Researcher: The target is an ArpU family transcriptional regulator from Limosilactobacillus, possibly a single domain of it: MQLFPQLDKDRTFFKVQDFLYNAYPEIKRRAGSWGDYSSPTVDDMPKAPSYGNSSERRMIEHALYGSAVYAVHYAIKHCSATSQIIIKCRYFEELSNSKVKARIGYSGNDAYYSRLKSACAEFADCLEPACNYYGVPEEIIPDLHVYQKQETIRK

The starting design is a 63-residue minibinder: SDKEEILDNLWEMFGKTAQAIIHFAEKAKNTSSGKDKKRYRKTIKELSKIFNFLWKQIEKLEQ

Predicted starting complex, target first:
């Protein structure tokens, strides 16, 4: 009987990679945006005063996405030193795998890709408690871990 | 480096400011006092100015 699910390292790696490439840039834009997409083709006439929570709601939404951006920053900062270098260089500076491998002193591809997958798993491990602590809902940052099915582990 | 230390401090202040905005938004939502709600909303506006300032400073340093 297995008490703890085993991590699917390959699928977790791909989920972390997809998050950092696709989801995180959008989260960052929402944290920093102040309604830059308003279209001013409407007339410039004075409008009746419309006071309420709409401006406040946008401030709260920016703060929520700001908390998400900070949770990602916090997660990277709490990874081991080599994992921080890998994540920053590969996904934020967008260096090639060859350049990242050289920077961390690896010569073999198999060892490098194993370490890269471990760095992504470590990031997911640090991100989960950061999101919980800073109140980042799963709708914004989901759990990035992917676990194996129990019945097929021996194949 | 001094630049990395400043950036780390700005990120920490940014995260704390975001949390403060959310905290006061919850207080404004949960209060029945019109005076307190107005006061909390004013606080949120001031915190949002700080939030924007910190975001812009972080962007400058990361360029």
């Amino acid at each position: 009987m297995q008490l703890f699910p085993q991590l699917d390292k390959d699928r977790t790696f791909f989920k972390v990679q997809d998050f950092l490439y696709n989801a995180y840039p959008e989260i960052k834009r929402r944290a920093g945006s102040w309604g830059d997409y308003s279209s001013p083709t409407v007339d410039d006439m004075p409008k009746a005063p419309s006071y309420g929570n709409s401006s406040e709601r946008r401030m709260i939404e920016h703060a929520l996405y700001g908390s998400a951006v900070y949770a990602v920053h916090y997660a990277i900062k709490h990874c081991s030193a080599t994992s921080q270098i890998i994540i920053k260089c590969r996904y934020f500076e967008e260096l090639s795998n060859s350049k990242v491998k050289a920077r961390i002193g690896y010569s073999g591809n198999d060892a490098y890709y194993s370490r890269l997958k471990s760095a992504c798993a470590e990031f997911a491990d640090c991100l989960e408690p950061a999101c919980n602590y800073y109140g980042v809902p799963e709708e914004i940052i989901p759990d990035l871990h992917v676990y194996q099915k129990q019945e097929t582990i021996r194949k | 480096s001094d630049k990395e230390e400043i950036l780390d401090n700005l990120w920490e202040m940014f995260g704390k400011t975001a949390q403060a905005i959310i905290h006061f938004a919850e207080k404004a939502k949960n209060t029945s006092s019109g005076k307190d709600k107005k006061r909390y909303r004013k606080t949120i506006k001031e915190l949002s100015k700080i939030f924007n300032f910190l975001w812009k400073q972080i962007e400058k340093l990361e360029q």

Where does it sit?

Modeller: Its two helices lie across a mostly helical site. The first runs along target Ile60, Ala63, Leu64, Gly66, Ser67 and Tyr70, while the second meets target Lys28, Ala31, Gly32, Glu56, Met59 and His62. All structures and binding effects here come from computation, with nothing measured.

Researcher: Each candidate is built on the incumbent, the best design so far. What does Phe51His do in the binder's second helix, where phenylalanine rests on target His62, Ala63 and Gly66?

Modeller: Predicted affinity is lower. Histidine only grazes those residues, and its smaller, more polar ring probably covers the patch less well.

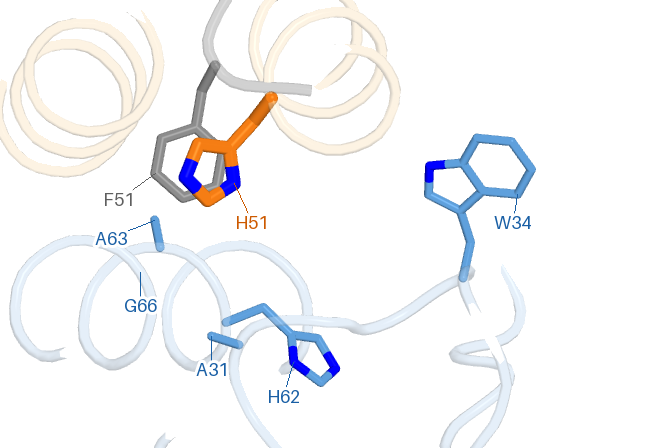
Phe51His near target Ala31, Trp34, His62, Ala63 and Gly66, with the old side chain gray, the new one orange and target residues blue. The close-ups each come from a single predicted structure, whose polar contacts are dashed; the text goes by what most predictions agree on, which may be fewer bonds.

Researcher: What about Glu12Phe with Ile21Thr, in the first helix? The glutamate brushes target Tyr70, and the isoleucine contacts target Ala63.

Modeller: The pair is expected to reduce affinity. Phe12 lies against Tyr70 and Thr21 still reaches Ala63, so the contacts offer no clear explanation.

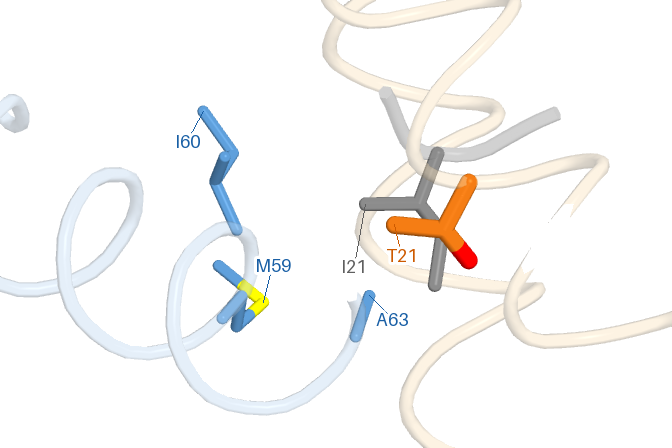
Ile21Thr beside target Met59, Ile60 and Ala63.

Researcher: Binder Ala25 sits against target Ile60. How does Ala25Ile fare?

Modeller: It is inferior by the score. Isoleucine adds target Met59, and binder Ser48 trades Met59 for target Trp34, but binder Arg41 and Phe51 lose some packing. The branched side chain may crowd its neighbours.

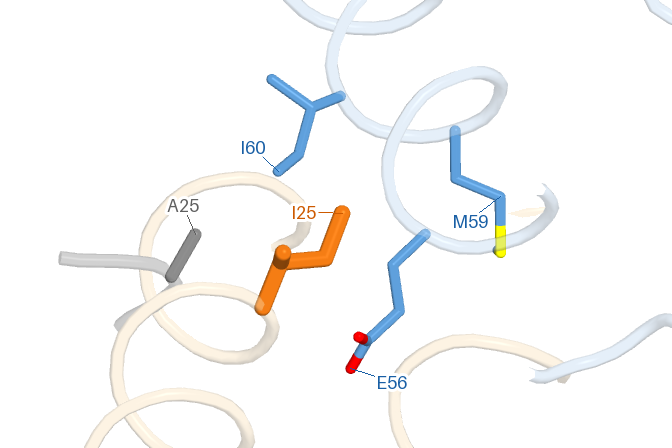
Ala25Ile with target Glu56, Met59 and Ile60.

Researcher: And Arg41Glu, where the arginine forms a salt bridge with target Glu56?

Modeller: Predicted affinity falls. Two negative charges now lie close together, so repulsion likely replaces attraction.

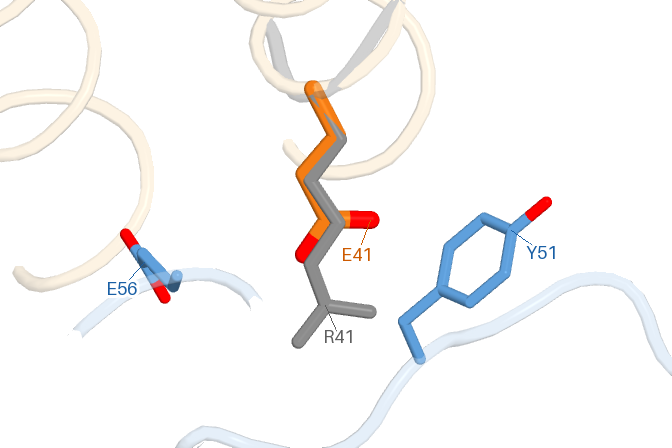
Arg41Glu near target Tyr51 and Glu56, with the old binder laid onto the new pose.

Researcher: Take Ser48Asn with Trp55Phe. The serine touches target Met59, and the tryptophan covers target Lys28, Ala31 and Gly32.

Modeller: Predicted affinity is higher, and this becomes the incumbent. Asn48 keeps Met59, while Phe55 keeps Lys28 and Gly32. Binder Phe14 gains target Val69 and Tyr70, and binder Phe51 gains Ala31. The helices may settle more snugly, though neither substitution can be credited alone.

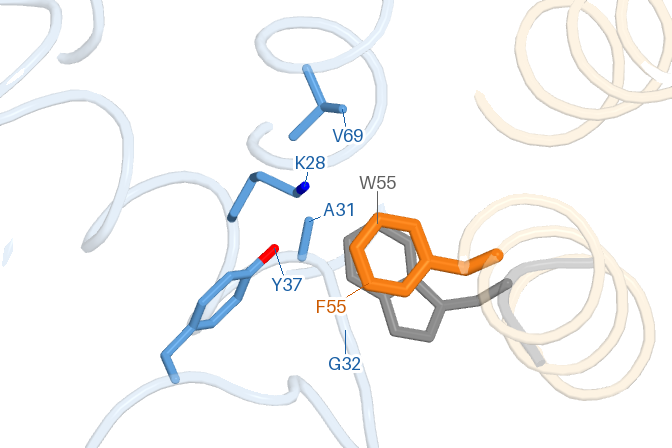
Trp55Phe among target Lys28, Ala31, Gly32, Tyr37 and Val69.

Researcher: Binder Gly15 has only a faint contact with target Tyr70. What happens with Gly15Asp?

Modeller: It is predicted to destabilize the complex greatly. Aspartate presses against target Tyr70 and Tyr134, and binder Gln19 loses its hydrogen bond to the Tyr134 backbone. Shielding a carboxylate from water against aromatic rings is probably costly.

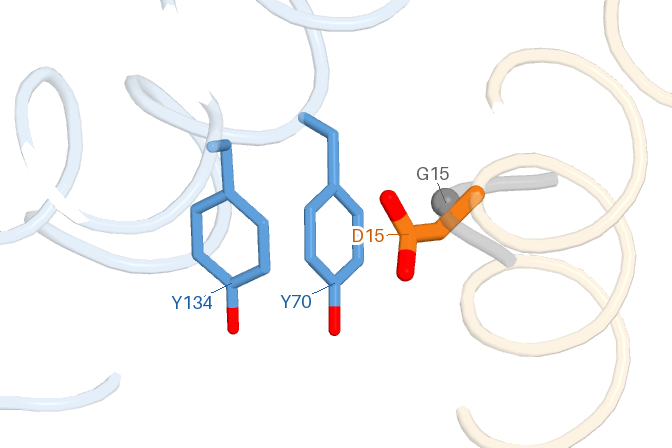
Gly15Asp next to target Tyr70 and Tyr134.

Researcher: What of Phe14Thr with Ile22Val? The phenylalanine contacts target Gly66, Val69 and Tyr70, and the isoleucine target Ala63 and Leu64.

Modeller: Predicted affinity falls sharply. Thr14 makes no lasting contact, Val22 keeps only Leu64, and binder Gln19 loses its hydrogen bonds to target Ser67 and Tyr134. Lost nonpolar coverage is a plausible cause, but the two effects cannot be separated.

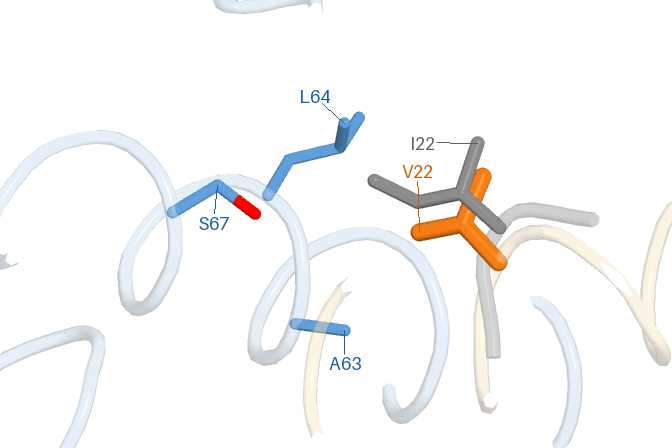
Ile22Val facing target Ala63, Leu64 and Ser67.

Researcher: Binder Phe55 lies over target Lys28 and Gly32. How does Phe55Glu compare?

Modeller: It is far inferior by the score. Glutamate keeps Gly32 and hydrogen-bonds to the target Ser33 backbone, but the binder shifts, and its Trp11 and Phe14 leave target Tyr70. New polar contacts, including a salt bridge from binder Glu62 to Lys28, apparently cannot replace the ring.

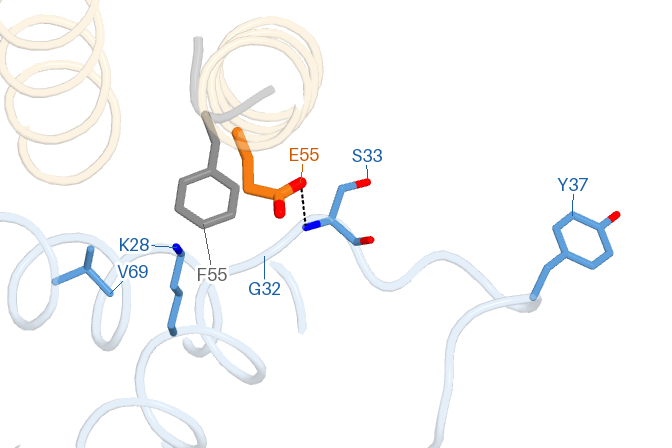
Phe55Glu with target Lys28, Gly32, Ser33, Tyr37 and Val69.

Researcher: What does Phe51His do in this incumbent, where the phenylalanine touches target Ala31 as well as His62, Ala63 and Gly66?

Modeller: Predicted affinity is much lower. Histidine merely skims them, and binder Phe14 loses target Tyr70. There may now be more packing to lose.

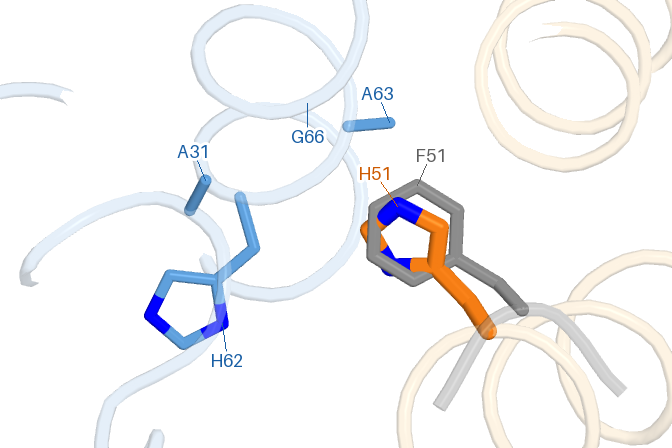
Phe51His against target Ala31, His62, Ala63 and Gly66.

Researcher: And Glu26His with Phe51Leu? The glutamate has no regular partner on the target, and the phenylalanine covers that same patch.

Modeller: Together they are expected to reduce affinity. His26 finds no partner either, and Leu51 makes only glancing contact with target His62 and Ala63. Losing the broad ring is the likelier cause, though it is not isolated.

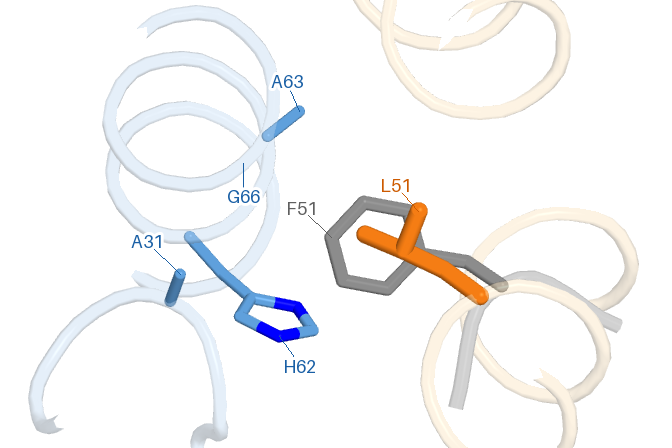
Phe51Leu beside target Ala31, His62, Ala63 and Gly66.

Researcher: Consider Ile21Thr with Arg41Phe. The isoleucine meets target Ala63, and the arginine pairs with target Glu56.

Modeller: Predicted affinity is about the same, and the incumbent stays. Thr21 retains Ala63, Phe41 rests on Glu56 and target Ile60, and in a shifted pose binder Asn52 hydrogen-bonds to target His62. These gains may offset the missing salt bridge.

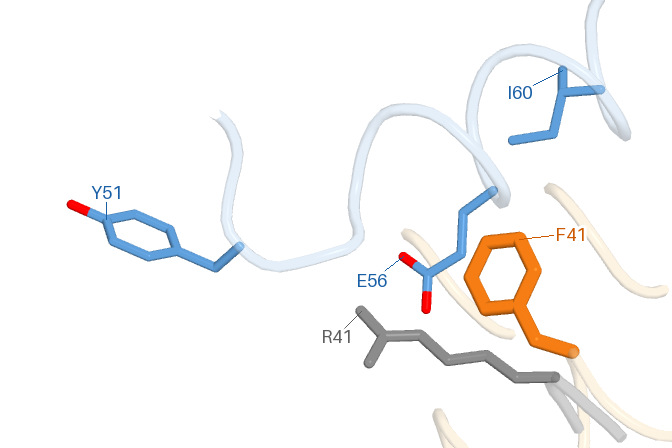
Arg41Phe near target Tyr51, Glu56 and Ile60.

Researcher: What about Ile44Arg with Phe51Pro? The isoleucine leans on target Met59, and the phenylalanine spans target Ala31, His62, Ala63 and Gly66.

Modeller: The candidate is far inferior by the score. It cannot be placed reliably, so its contacts are unknown. Proline tends to disrupt helices and arginine puts charge at a nonpolar contact, so either could contribute.

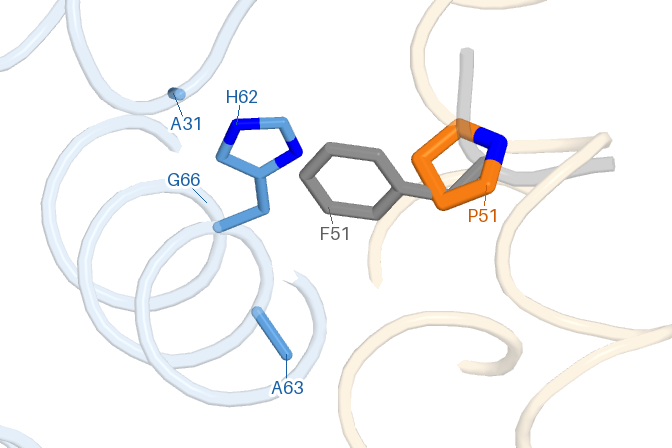
Phe51Pro laid onto the earlier design's pose, with target Ala31, His62, Ala63 and Gly66.

Researcher: And Phe51Ile alone, replacing the ring on that patch?

Modeller: It is predicted to destabilize the complex severely. The binder moves, and isoleucine contacts target Trp34 instead. Hydrophobicity alone seems insufficient, since a short, branched side chain lacks the ring's reach and flat face.

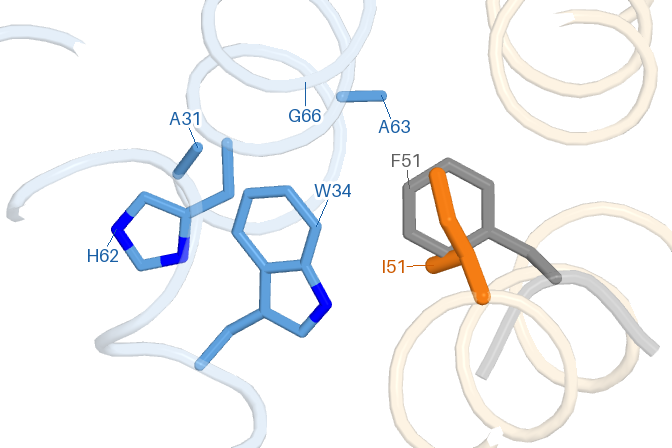
Phe51Ile among target Ala31, Trp34, His62, Ala63 and Gly66.

Researcher: Glu26Lys reverses a binder charge that has no consistent target contact. What follows?

Modeller: Predicted affinity is essentially unchanged, so it is not carried forward. Lysine just brushes target Ile60, suggesting a peripheral position where charge matters little.

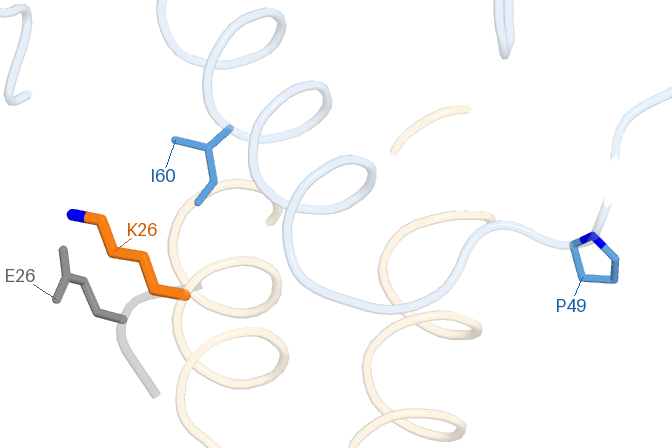
Glu26Lys near target Pro49 and Ile60.

Researcher: How does Ile22Phe fare, given that isoleucine sits on target Ala63 and Leu64?

Modeller: Predicted affinity falls steeply. The ring keeps only Leu64, and binder Gln19 loses its bond to the target Tyr134 backbone. It seems to fit poorly with this incumbent's packing.

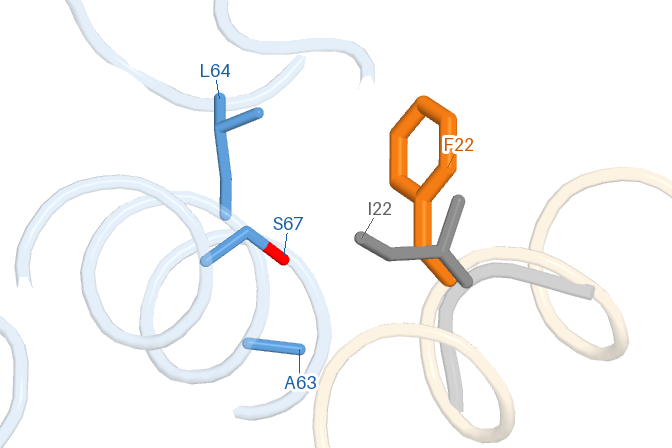
Ile22Phe facing target Ala63, Leu64 and Ser67.

Researcher: Binder Ala18 lightly touches target Ala63, Gly66 and Ser67. What does Ala18Trp do?

Modeller: It is expected to reduce affinity drastically, and no trustworthy binding arrangement emerges. The helices probably approach too closely here to admit a tryptophan.

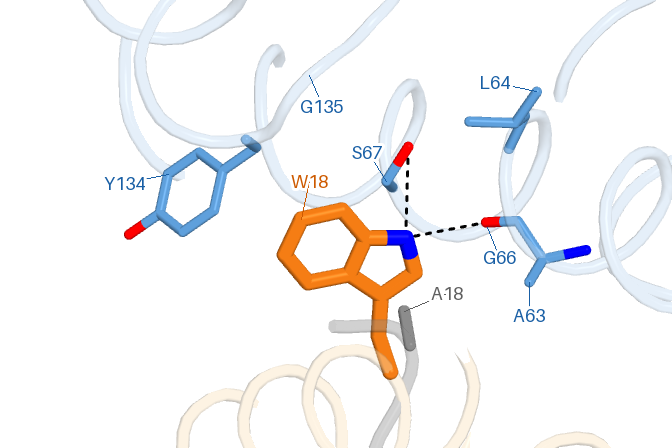
Ala18Trp with target Ala63, Leu64, Gly66, Ser67, Tyr134 and Gly135.

Researcher: And Gly15Ile, at the glycine that grazes target Tyr70?

Modeller: Predicted affinity rises sharply, making this the incumbent. Isoleucine nestles against target Ser67, Tyr70 and Tyr134, although binder Phe51 loses target Ala31. It likely fills empty space without the charge that aspartate brings, and it also suits a helix better than glycine does.

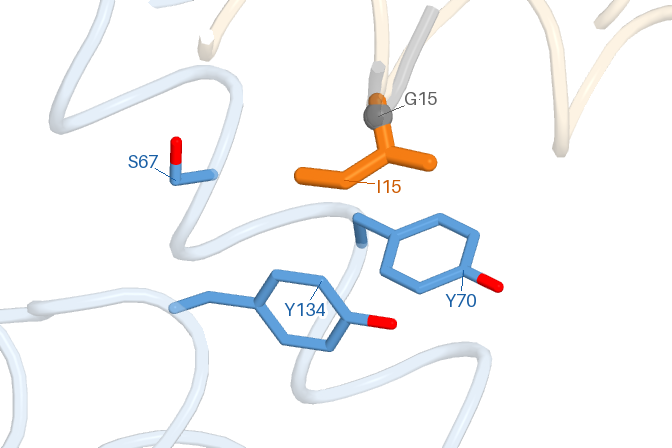
Gly15Ile beside target Ser67, Tyr70 and Tyr134.

Researcher: With Ile15 in place, what does Ile22Phe do at the contact with target Ala63 and Leu64?

Modeller: The candidate is roughly level by the score, and the incumbent stands. The ring now keeps both contacts and adds target Ile60, while binder Gln19 loses its hydrogen bonds to target Ser67 and Tyr134. Gains and losses may cancel, and the same substitution evidently depends on its surroundings.

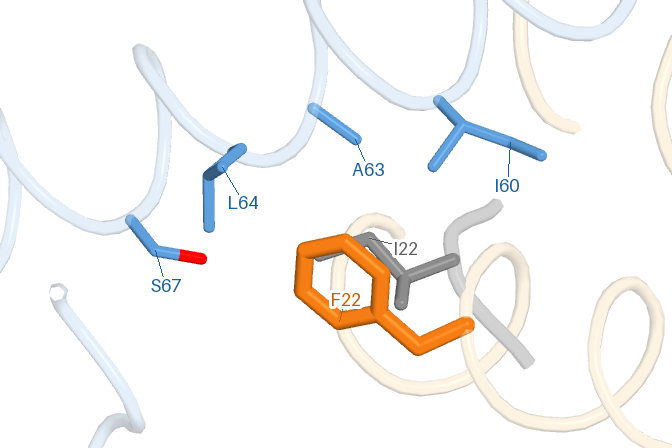
Ile22Phe among target Ile60, Ala63, Leu64 and Ser67.

Researcher: What about Phe51Tyr, with the phenylalanine now resting on target His62 and Gly66?

Modeller: It is predicted to stabilize the complex and becomes the incumbent. Tyrosine keeps both contacts, adds target Ala31 and hydrogen-bonds to its backbone. Farther off, binder Lys29 reaches target Asn53 and Glu56, and binder Lys37 bonds to Asn53. The likely advantage is keeping the ring while adding a hydroxyl that finds a partner.

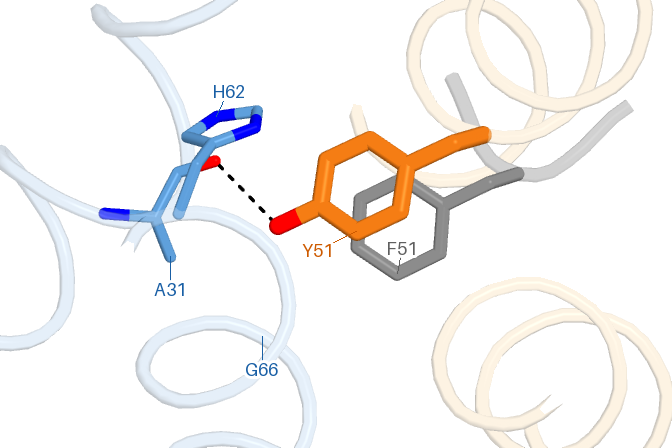
Phe51Tyr with target Ala31, His62 and Gly66.

Researcher: Which design is best overall?

Modeller: That one, carrying Gly15Ile, Ser48Asn, Phe51Tyr and Trp55Phe. Its predicted affinity is much higher than the starting design's, and its interface is modelled with confidence. Its sequence is: SDKEEILDNLWEMFIKTAQAIIHFAEKAKNTSSGKDKKRYRKTIKELNKIYNFLFKQIEKLEQ

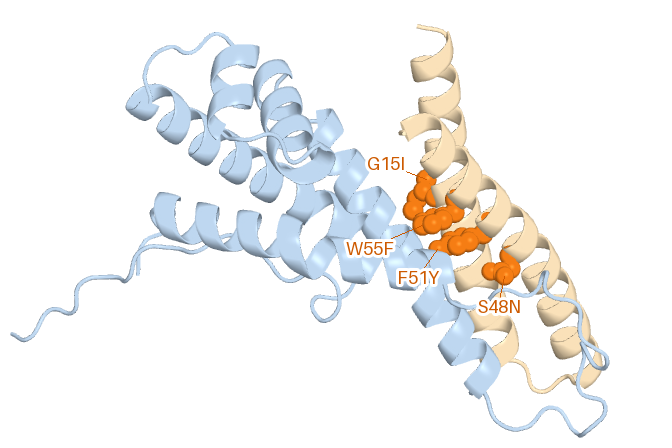
The whole final complex, with the target pale blue, the binder pale orange and side chains that differ from the start as orange spheres.

Researcher: So what does this target want from a binder?

Modeller: The predictions favor nonpolar side chains fitted to its helical face. Binder position 15 does best with isoleucine against target Tyr70 and Tyr134. Position 51 wants a six-membered aromatic ring over target His62 and Gly66, preferably tyrosine, and position 55 suits phenylalanine over target Lys28 and Gly32. Binder Trp11, Phe14 and Ile22 extend the packing, while positions 18 and 25 are better left small.

Around these, binder Asp8 pairs with target Lys77, binder Arg41 with target Glu56, and binder Gln19 bonds to target Ser67 and Tyr134, although the Arg41 and Gln19 bonds seem tradeable for packing. The predictions argue against acidic residues at binder positions 15, 41 and 55, against histidine or aliphatic side chains at 51, and against bulk where the helices already lie close.